Varying a minibinder against aspartate 1-decarboxylase

The target is aspartate 1-decarboxylase from Clostridiales Family XVII. Incertae Sedis.

Target sequence: MLRQLLKSKIHRATVTEANLNYVGSLTLGYSLCEAADIWPHEFVHITNINTGIHWVTYVIRDEENEGSVCLNGTAARHFHPGDPVIIMAYGLFSDDEAHSGHRPYFVYVDPDNRITNVRHGEEPFSFPPSP

Starting binder sequence: GPSKEEIIEMLSQKLVRFKKSAVSLVQMKKNIRKQIKDLKRQIEEAEAQGGEEGEARAADLEYNRAVKKEFLQKLKRRHTRTLIIIAIIKILLQ

Predicted starting complex, target first:
């Protein structure tokens, strides 16, 4: 049996652009994709920390800018440059993988979306480290 | 199609973007290397502590140190690719 589990999470990234007139997607910088194991066209969830709005879309990888977080299409009505967001990717894992101690990737960034920390697994009862 | 001036402007803008990316990659590599070094010290302390608790702590630190080493290799490969792209753009702009 396959279970859908959190694969990776980018914590408190900063929206860099919002383009209402583009086809709906999330343009995500290549360094963020590499750290979070997110592939082009991969399905992701994104939450605006300021408003709690939850959005679901697919990723376009930005090969030129490592820290791009650009909301394209109607998502641009709910996400604006400067907004802090959580980006989450999920995967399908077997029962064996889930029982053997599944550990998501956790990616932390500074305000310029430069990666400051990469972890595999979350420690119980802890807050995310500061940038 | 686009004029020669438009192509030169497009390539010049790409050069600026890739140069900025290269600087960011250098900074990220430096930070991750420091974290890898700090974890080595913590592993040595856990090993010196000994016992089941010390050995368990060292193993967990080694696992996370390996994760950061893998990410560092990704940054190195991306940095190399970025420098190659910069060199190609500079040749095209000659």
């Amino acid at each position: 049996m396959l279970r859908q589990l959190l694969k990776s999470k980018i914590h408190r990234a900063t929206v860099t652009e919002a383009n209402l007139n583009y086809v709906g997607s999330l343009t995500l910088g290549y360094s963020l994709c590499e750290a979070a194991d997110i592939w082009p066209h991969e399905f992701v969830h994104i939450t605006n920390i300021n408003t709690g709005i939850h959005w679901v879309t697919y990723v376009i990888r930005d090969e030129e800018n490592e820290g791009s977080v650009c909301l394209n299409g109607t998502a641009a009505r709910h996400f604006h440059p400067g907004d802090p967001v959580i980006i989450m990717a999920y995967g399908l894992f077997s029962d064996d993988e889930a029982h053997s101690g599944h550990r998501p990737y956790f990616v932390y960034v500074d305000p310029d979306n430069r990666i400051t920390n990469v972890r595999h697994g979350e420690e119980p009862f802890s807050f995310p480290p500061s940038p | 199609g686009p004029s020669k001036e438009e192509i030169i402007e497009m390539l010049s803008q790409k050069l600026v973007r890739f140069k900025k990316s290269a600087v960011s990659l250098v900074q990220m590599k430096k930070n991750i290397r420091k974290q890898i070094k700090d974890l080595k010290r913590q592993i040595e302390e856990a090993e010196a502590q000994g016992g089941e608790e010390g050995e368990a702590r060292a193993a967990d630190l080694e696992y996370n140190r390996a994760v950061k080493k893998e990410f560092l290799q990704k940054l190195k490969r991306r940095h190399t690719r970025t420098l190659i792209i910069i060199a190609i753009i500079k040749i095209l702009l000659q």

All structures and all effects of sequence changes described here are computed predictions, not measurements.

Step 1. The binder's N31, on its first helix, hydrogen bonds to the backbone of target T116. What happens with the replacement N to Q at position 31?

Prediction: The variant is a poorer predicted binder, and the starting design stays. It cannot be placed on the target with confidence, so there are no contacts to explain why a slightly longer amide fares worse.

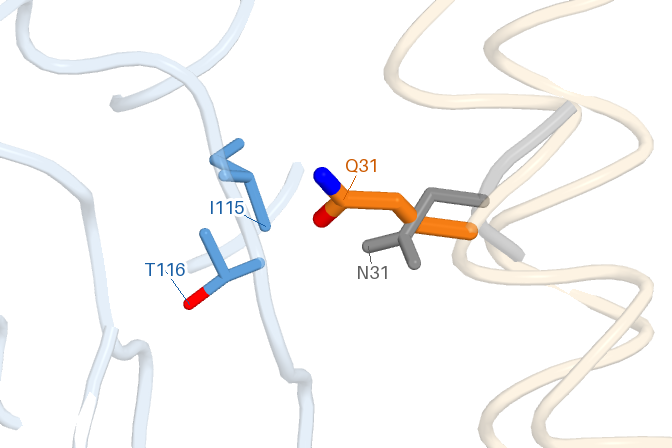
N to Q at position 31 near target I115 and T116, with the old side chain gray, the new one orange and target residues blue. In every panel, a dashed line is a polar contact in that particular model; the text goes by what most predictions agree on, which may be fewer bonds.

Step 2. Binder S24, also on the first helix, lies against target E66 and hydrogen bonds to it and to R114. How does S to D at position 24 fare between these opposite charges?

Prediction: It is predicted to improve binding greatly, and D24 is carried forward. The aspartate rests against target E66 and R114 and forms a salt bridge with R114, which is the likely source of the gain. Other contacts shift too: binder S21 and M28 settle against target E66, while binder R78 loses its salt bridge to target E63.

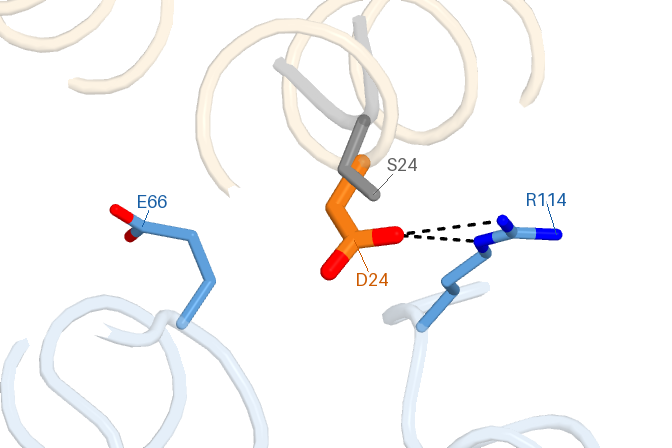
S to D at position 24, with target E66 and R114.

Step 3. Binder E44, on the first helix, has no consistent contact with the target. Does E to V at position 44 make a difference?

Prediction: Modelled binding is about the same, and E44 stays. Valine makes no lasting contact either, so the position probably lies too far from the target to matter.

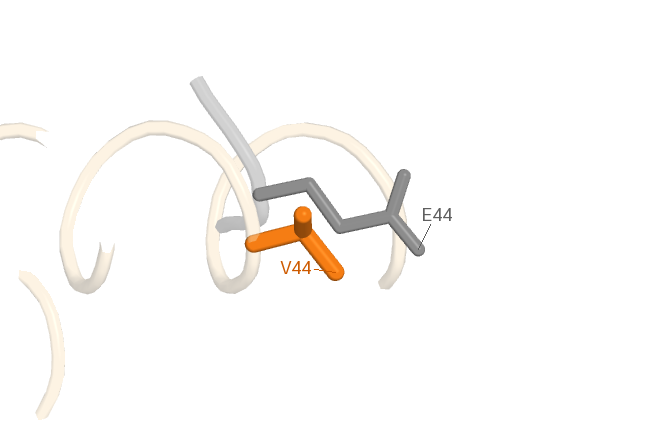
E to V at position 44, with no target residue close enough to draw.

Step 4. In the best design so far, binder N31 hydrogen bonds to the backbone of target I115 and touches T116. What follows from N to E at position 31?

Prediction: Computed binding hardly moves, and N31 is retained. Glutamate still touches target T116 but lacks the backbone hydrogen bond, which suggests that this bond contributes little.

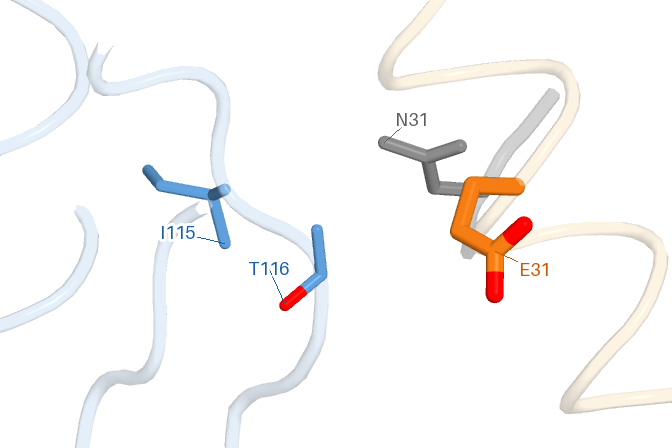
N to E at position 31, with target I115 and T116.

Step 5. On the binder's first helix, F18 leans on target E64, and M28 nestles among target S31, E66, R114 and I115. What if F to K at position 18 is combined with M to K at position 28?

Prediction: The pair is predicted to impair binding severely and is dropped. No reliable arrangement of the complex emerges. A lysine at 28 might bury a positive charge beside target R114, and one at 18 gives up a broad aromatic surface, but the effects of the two cannot be separated.

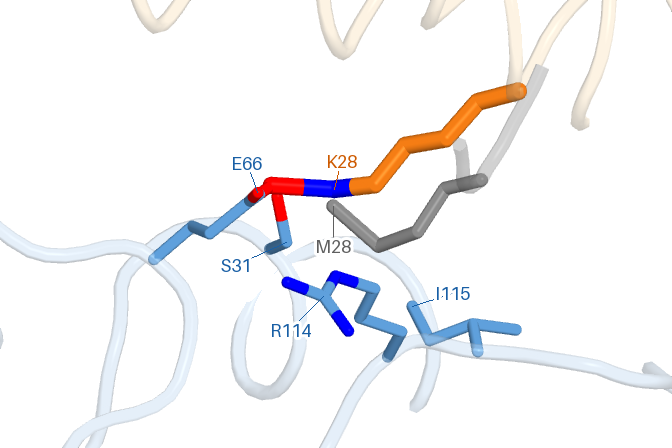
M to K at position 28, with target S31, E66, R114 and I115.

Step 6. Binder Q35, on the first helix, touches target N117. Binder R78, on the second, lies against target Y30, forms a salt bridge with E66 and hydrogen bonds to the backbone of E63. What comes of Q to N at position 35 with R to M at position 78?

Prediction: The result is a comparable predicted binder, and neither replacement is kept. N35 hydrogen bonds to target N117 and the T116 backbone, while M78 fits against target Y30, S31 and E34. These contacts may offset the loss of arginine's polar interactions.

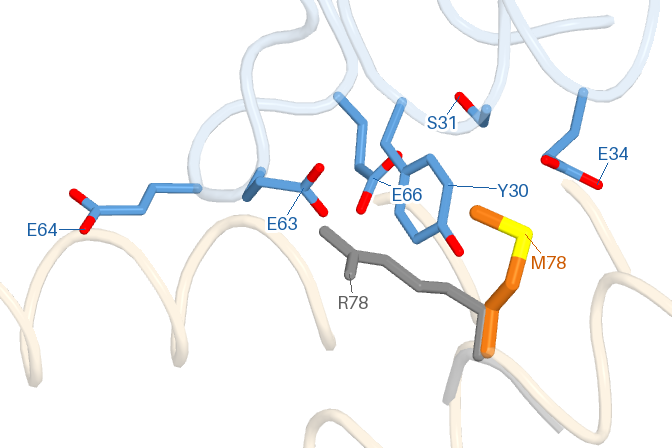
R to M at position 78, with target Y30, S31, E34, E63, E64 and E66.

Step 7. On the second helix, binder Y63 rests on target R103 and H120 and hydrogen bonds to the latter. Binder N64 touches target R119 and bonds to the H120 backbone. How does the design respond to Y to E at position 63 with N to T at position 64?

Prediction: Expected binding stays level, and the pair is set aside. The binder's new E63 forms a salt bridge with target R103, while its T64 makes no regular contact. The charge pair may compensate for the lost packing and hydrogen bonds.

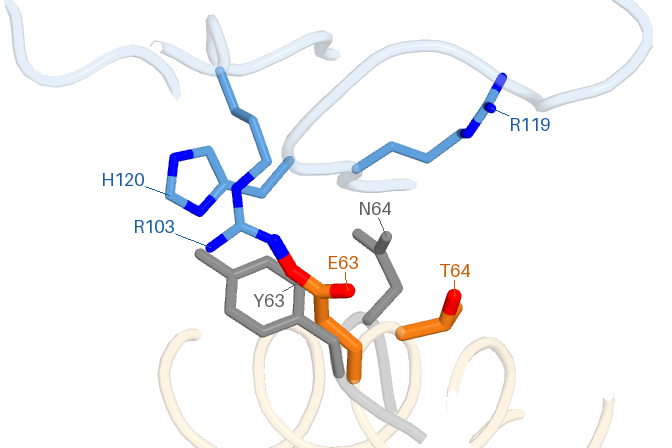
Y to E at position 63 and N to T at position 64, with target R103, R119 and H120.

Step 8. Binder V67, on the second helix, sits against target H120. What does V to F at position 67 do?

Prediction: It gives a better predicted binder, which becomes the best design so far. The ring keeps the contact with target H120 and also reaches Y105, V118 and R119. Phenylalanine probably covers a patch on the target's strands that valine is too short to fill. Elsewhere, binder I32 meets target N117, and binder E53 meets target F125.

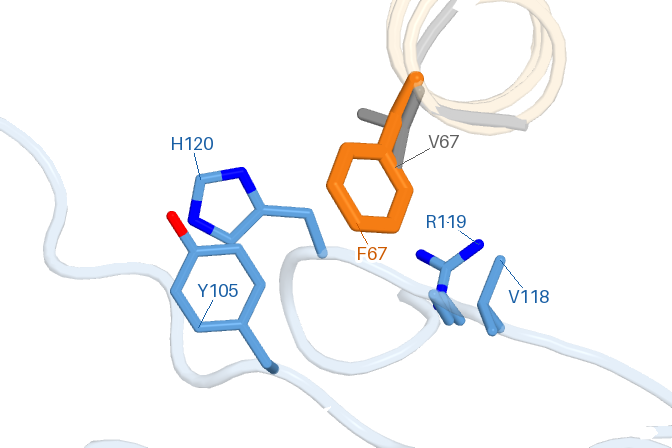
V to F at position 67, with target Y105, V118, R119 and H120.

Step 9. Binder Q73 lies on the second helix without any persistent target contact. What should we expect from Q to T at position 73?

Prediction: There is no appreciable change in predicted binding, so Q73 remains. Threonine also stays clear of the target, which presumably explains the result.

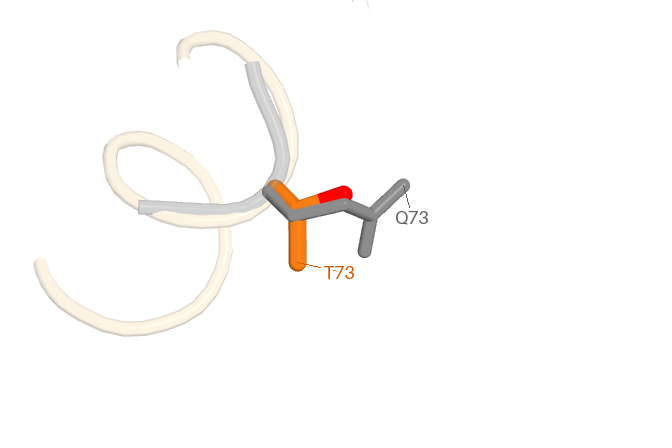
Q to T at position 73, with no target residue near enough to show.

Step 10. Binder K14, on the first helix, forms a salt bridge with target E64. How does K to R at position 14 compare?

Prediction: The two designs are similar predicted binders, and lysine stays. Arginine makes the same salt bridge, so its broader charged group appears to add nothing here.

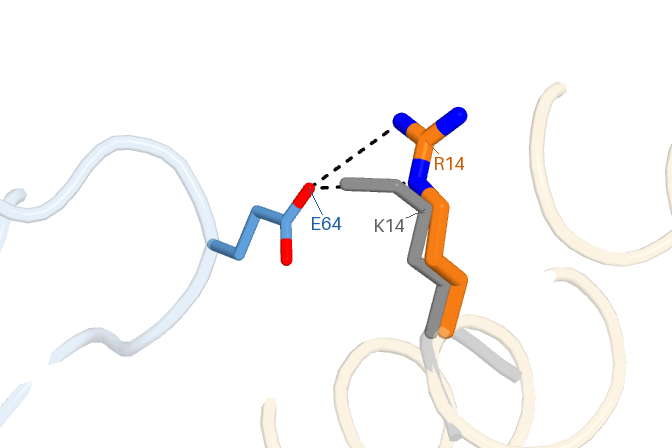
K to R at position 14, with target E64.

Step 11. Binder N31 still bonds to the backbone of target I115 and touches T116. What is the effect of a hydrophobic replacement, N to I at position 31?

Prediction: Binding is predicted to be much as before, and isoleucine is not adopted. It touches target T116 but cannot make the side-chain hydrogen bond. Binder Q27 and Q35 gain hydrogen bonds to target R114 and the T116 backbone, respectively, so neighbouring residues may make up the difference.

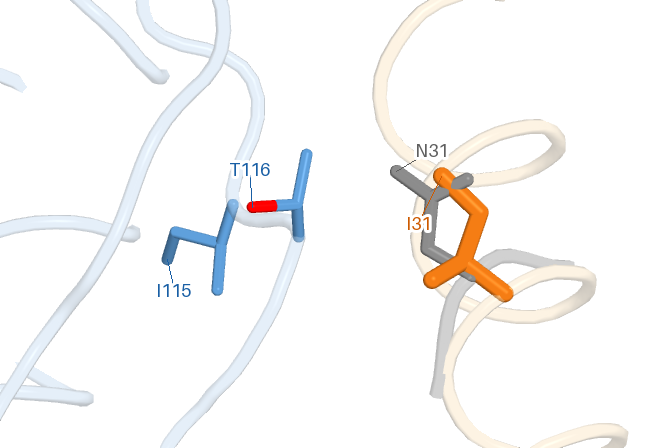
N to I at position 31, with target I115 and T116.

Step 12. Binder R78 continues to lie on target Y30, pair with E66 and bond to the E63 backbone. What about R to Y at position 78?

Prediction: This replacement is predicted to impair binding, so arginine stays. Tyrosine contacts target Y30 and E34 and hydrogen bonds to R61. Target E66 loses its salt bridge and its packing with binder S21 and L25, and now sits near the like charge of binder D24. Methionine also gave up the salt bridge, without a net penalty, though alongside another replacement. The trouble may therefore lie in how the rigid ring rearranges this region, beyond the loss of charge.

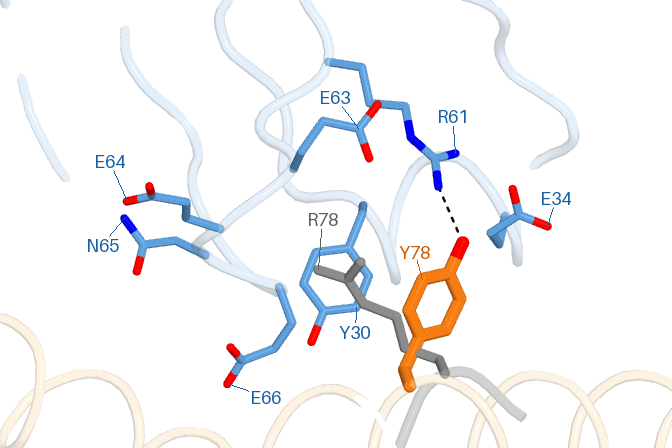
R to Y at position 78, with target Y30, E34, R61, E63, E64, N65 and E66.

Step 13. Binder K68, on the second helix, hydrogen bonds to target N117 and the backbone of V118. Where does K to Q at position 68 leave the design?

Prediction: Modelled binding is essentially unchanged, and the replacement is not kept. Glutamine reproduces the hydrogen bonds and also rests against target V118, suggesting that a positive charge is unnecessary here.

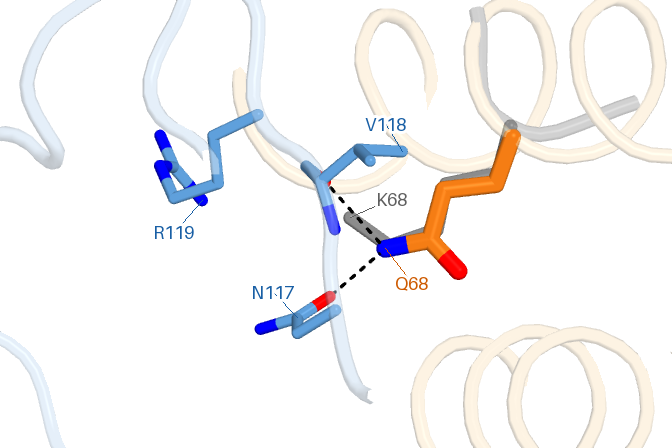
K to Q at position 68, with target N117, V118 and R119.

Step 14. Binder K68 thus still bonds to target N117 and V118, while T82, farther along the same binder helix, has no stable target contact. What results from K to A at position 68 with T to V at position 82?

Prediction: Together they are predicted to improve binding, and both enter the best design so far. A68 only grazes target V118, V82 just brushes target E66, and binder Q35 takes up a hydrogen bond to the V118 backbone. Removing lysine may make room for Q35, and alanine generally favors a helix. Still, these light contacts do not clearly explain the gain, and neither replacement can be credited alone.

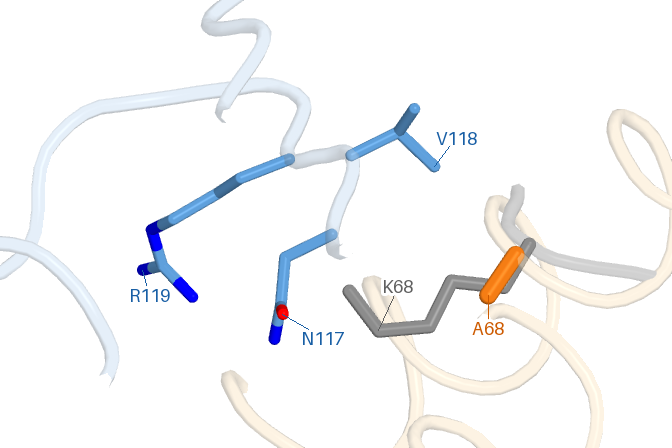
K to A at position 68, with target N117, V118 and R119.

Step 15. Binder N31 touches target T116 and bonds to the I115 backbone, while binder N64 touches target R119 and bonds to the H120 backbone. How do N to S at position 31 and N to Q at position 64 fare together?

Prediction: The variant is neither a clearly better nor a clearly poorer predicted binder, and both asparagines remain. Serine keeps only the contact with target T116, and glutamine preserves the interactions at 64. The longer amide seems able to do the same job there.

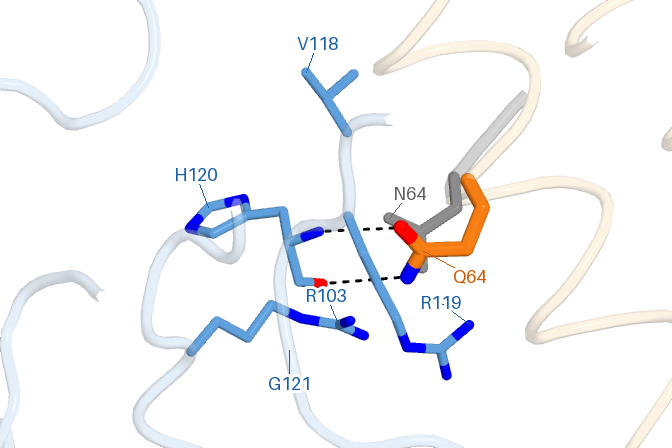
N to Q at position 64, with target R103, V118, R119, H120 and G121.

Step 16. Binder A68 makes only glancing contact with target V118. What happens with A to V at position 68?

Prediction: Computed binding holds steady, and alanine is retained. Valine sits more fully against target V118, binder D60 gains a salt bridge to target R103, and binder R81 gains a hydrogen bond to target Y30. The contacts do not explain why these additions bring no benefit.

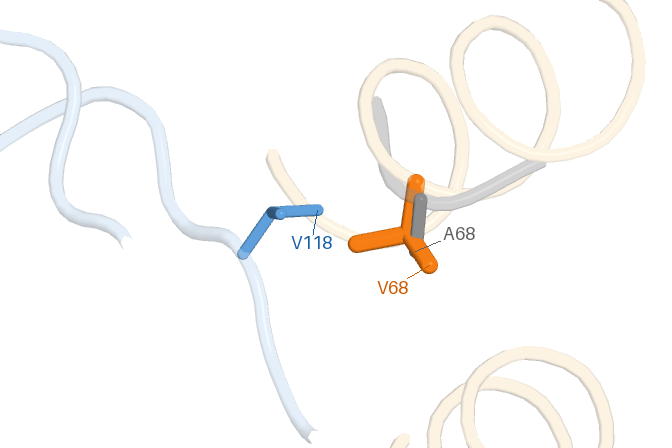
A to V at position 68, with target V118.

Step 17. Binder Y63 lies across target R103 and H120, with a hydrogen bond to H120. What does a larger ring do, in Y to W at position 63?

Prediction: It yields a roughly equivalent predicted binder, so tyrosine stays. Tryptophan touches the same residues and also hydrogen bonds to target H120. Its extra surface apparently finds nothing more to engage.

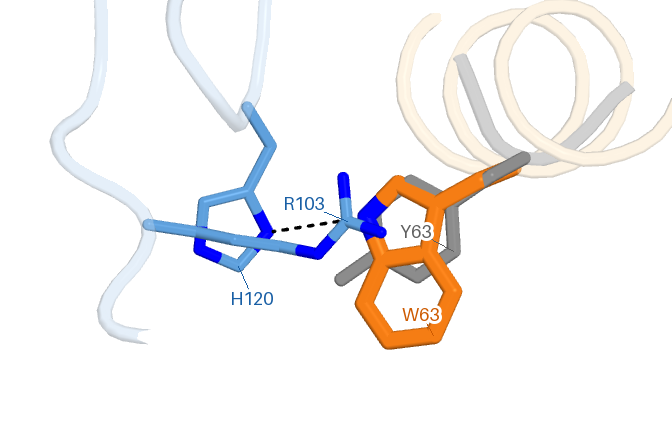
Y to W at position 63, with target R103 and H120.

Step 18. Binder K14 still pairs with the charge of target E64. What follows from K to L at position 14?

Prediction: Expected binding is little altered, and lysine remains. Leucine lies against target E64 without a salt bridge. Since lysine, arginine and leucine fare alike, that charge pair probably contributes little.

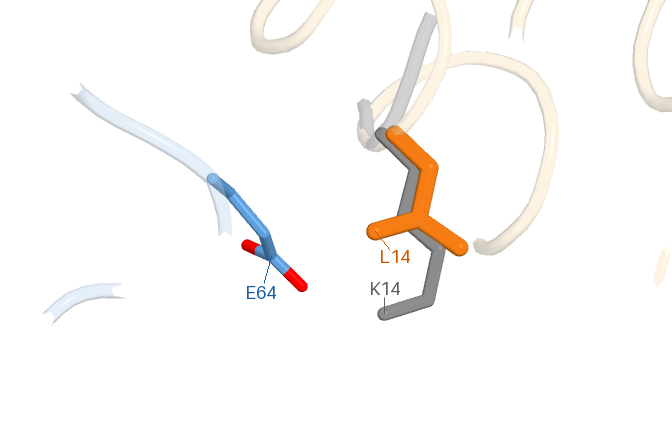
K to L at position 14, with target E64.

The best design overall comes from step 14 and is a far better predicted binder than the start, with a confidently modelled interface. It carries S to D at position 24, V to F at position 67, K to A at position 68 and T to V at position 82.

Final binder sequence: GPSKEEIIEMLSQKLVRFKKSAVDLVQMKKNIRKQIKDLKRQIEEAEAQGGEEGEARAADLEYNRAFAKEFLQKLKRRHTRVLIIIAIIKILLQ

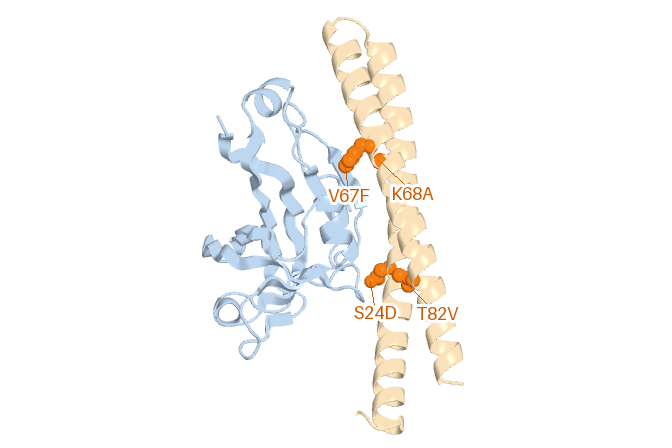
The whole final complex, with the target pale blue, the binder pale orange and side chains that differ from the start as orange spheres.

What, then, does this target want from a binder? The predictions most clearly favor aspartate at binder position 24, paired with target R114, and a large aromatic side chain at 67, spread over target Y105, V118, R119 and H120. They also favor alanine at 68 together with valine at 82, although valine serves about as well at 68.

Around these, the modelled interface rests on hydrophobic binder residues: F18 against target E64, M28 among target S31, E66, R114 and I115, and F71, which is never varied, against target A35, I115 and V118. Binder R17, also unvaried, and R78 supply positive charges for target E64 and E66, respectively. Binder positions 14, 44, 63, 64 and 73 accept the alternatives tried, as does 31 once D24 is present.

The predictions argue against lysines at 18 and 28 together, tyrosine at 78 and, at least in the starting design, glutamine at 31.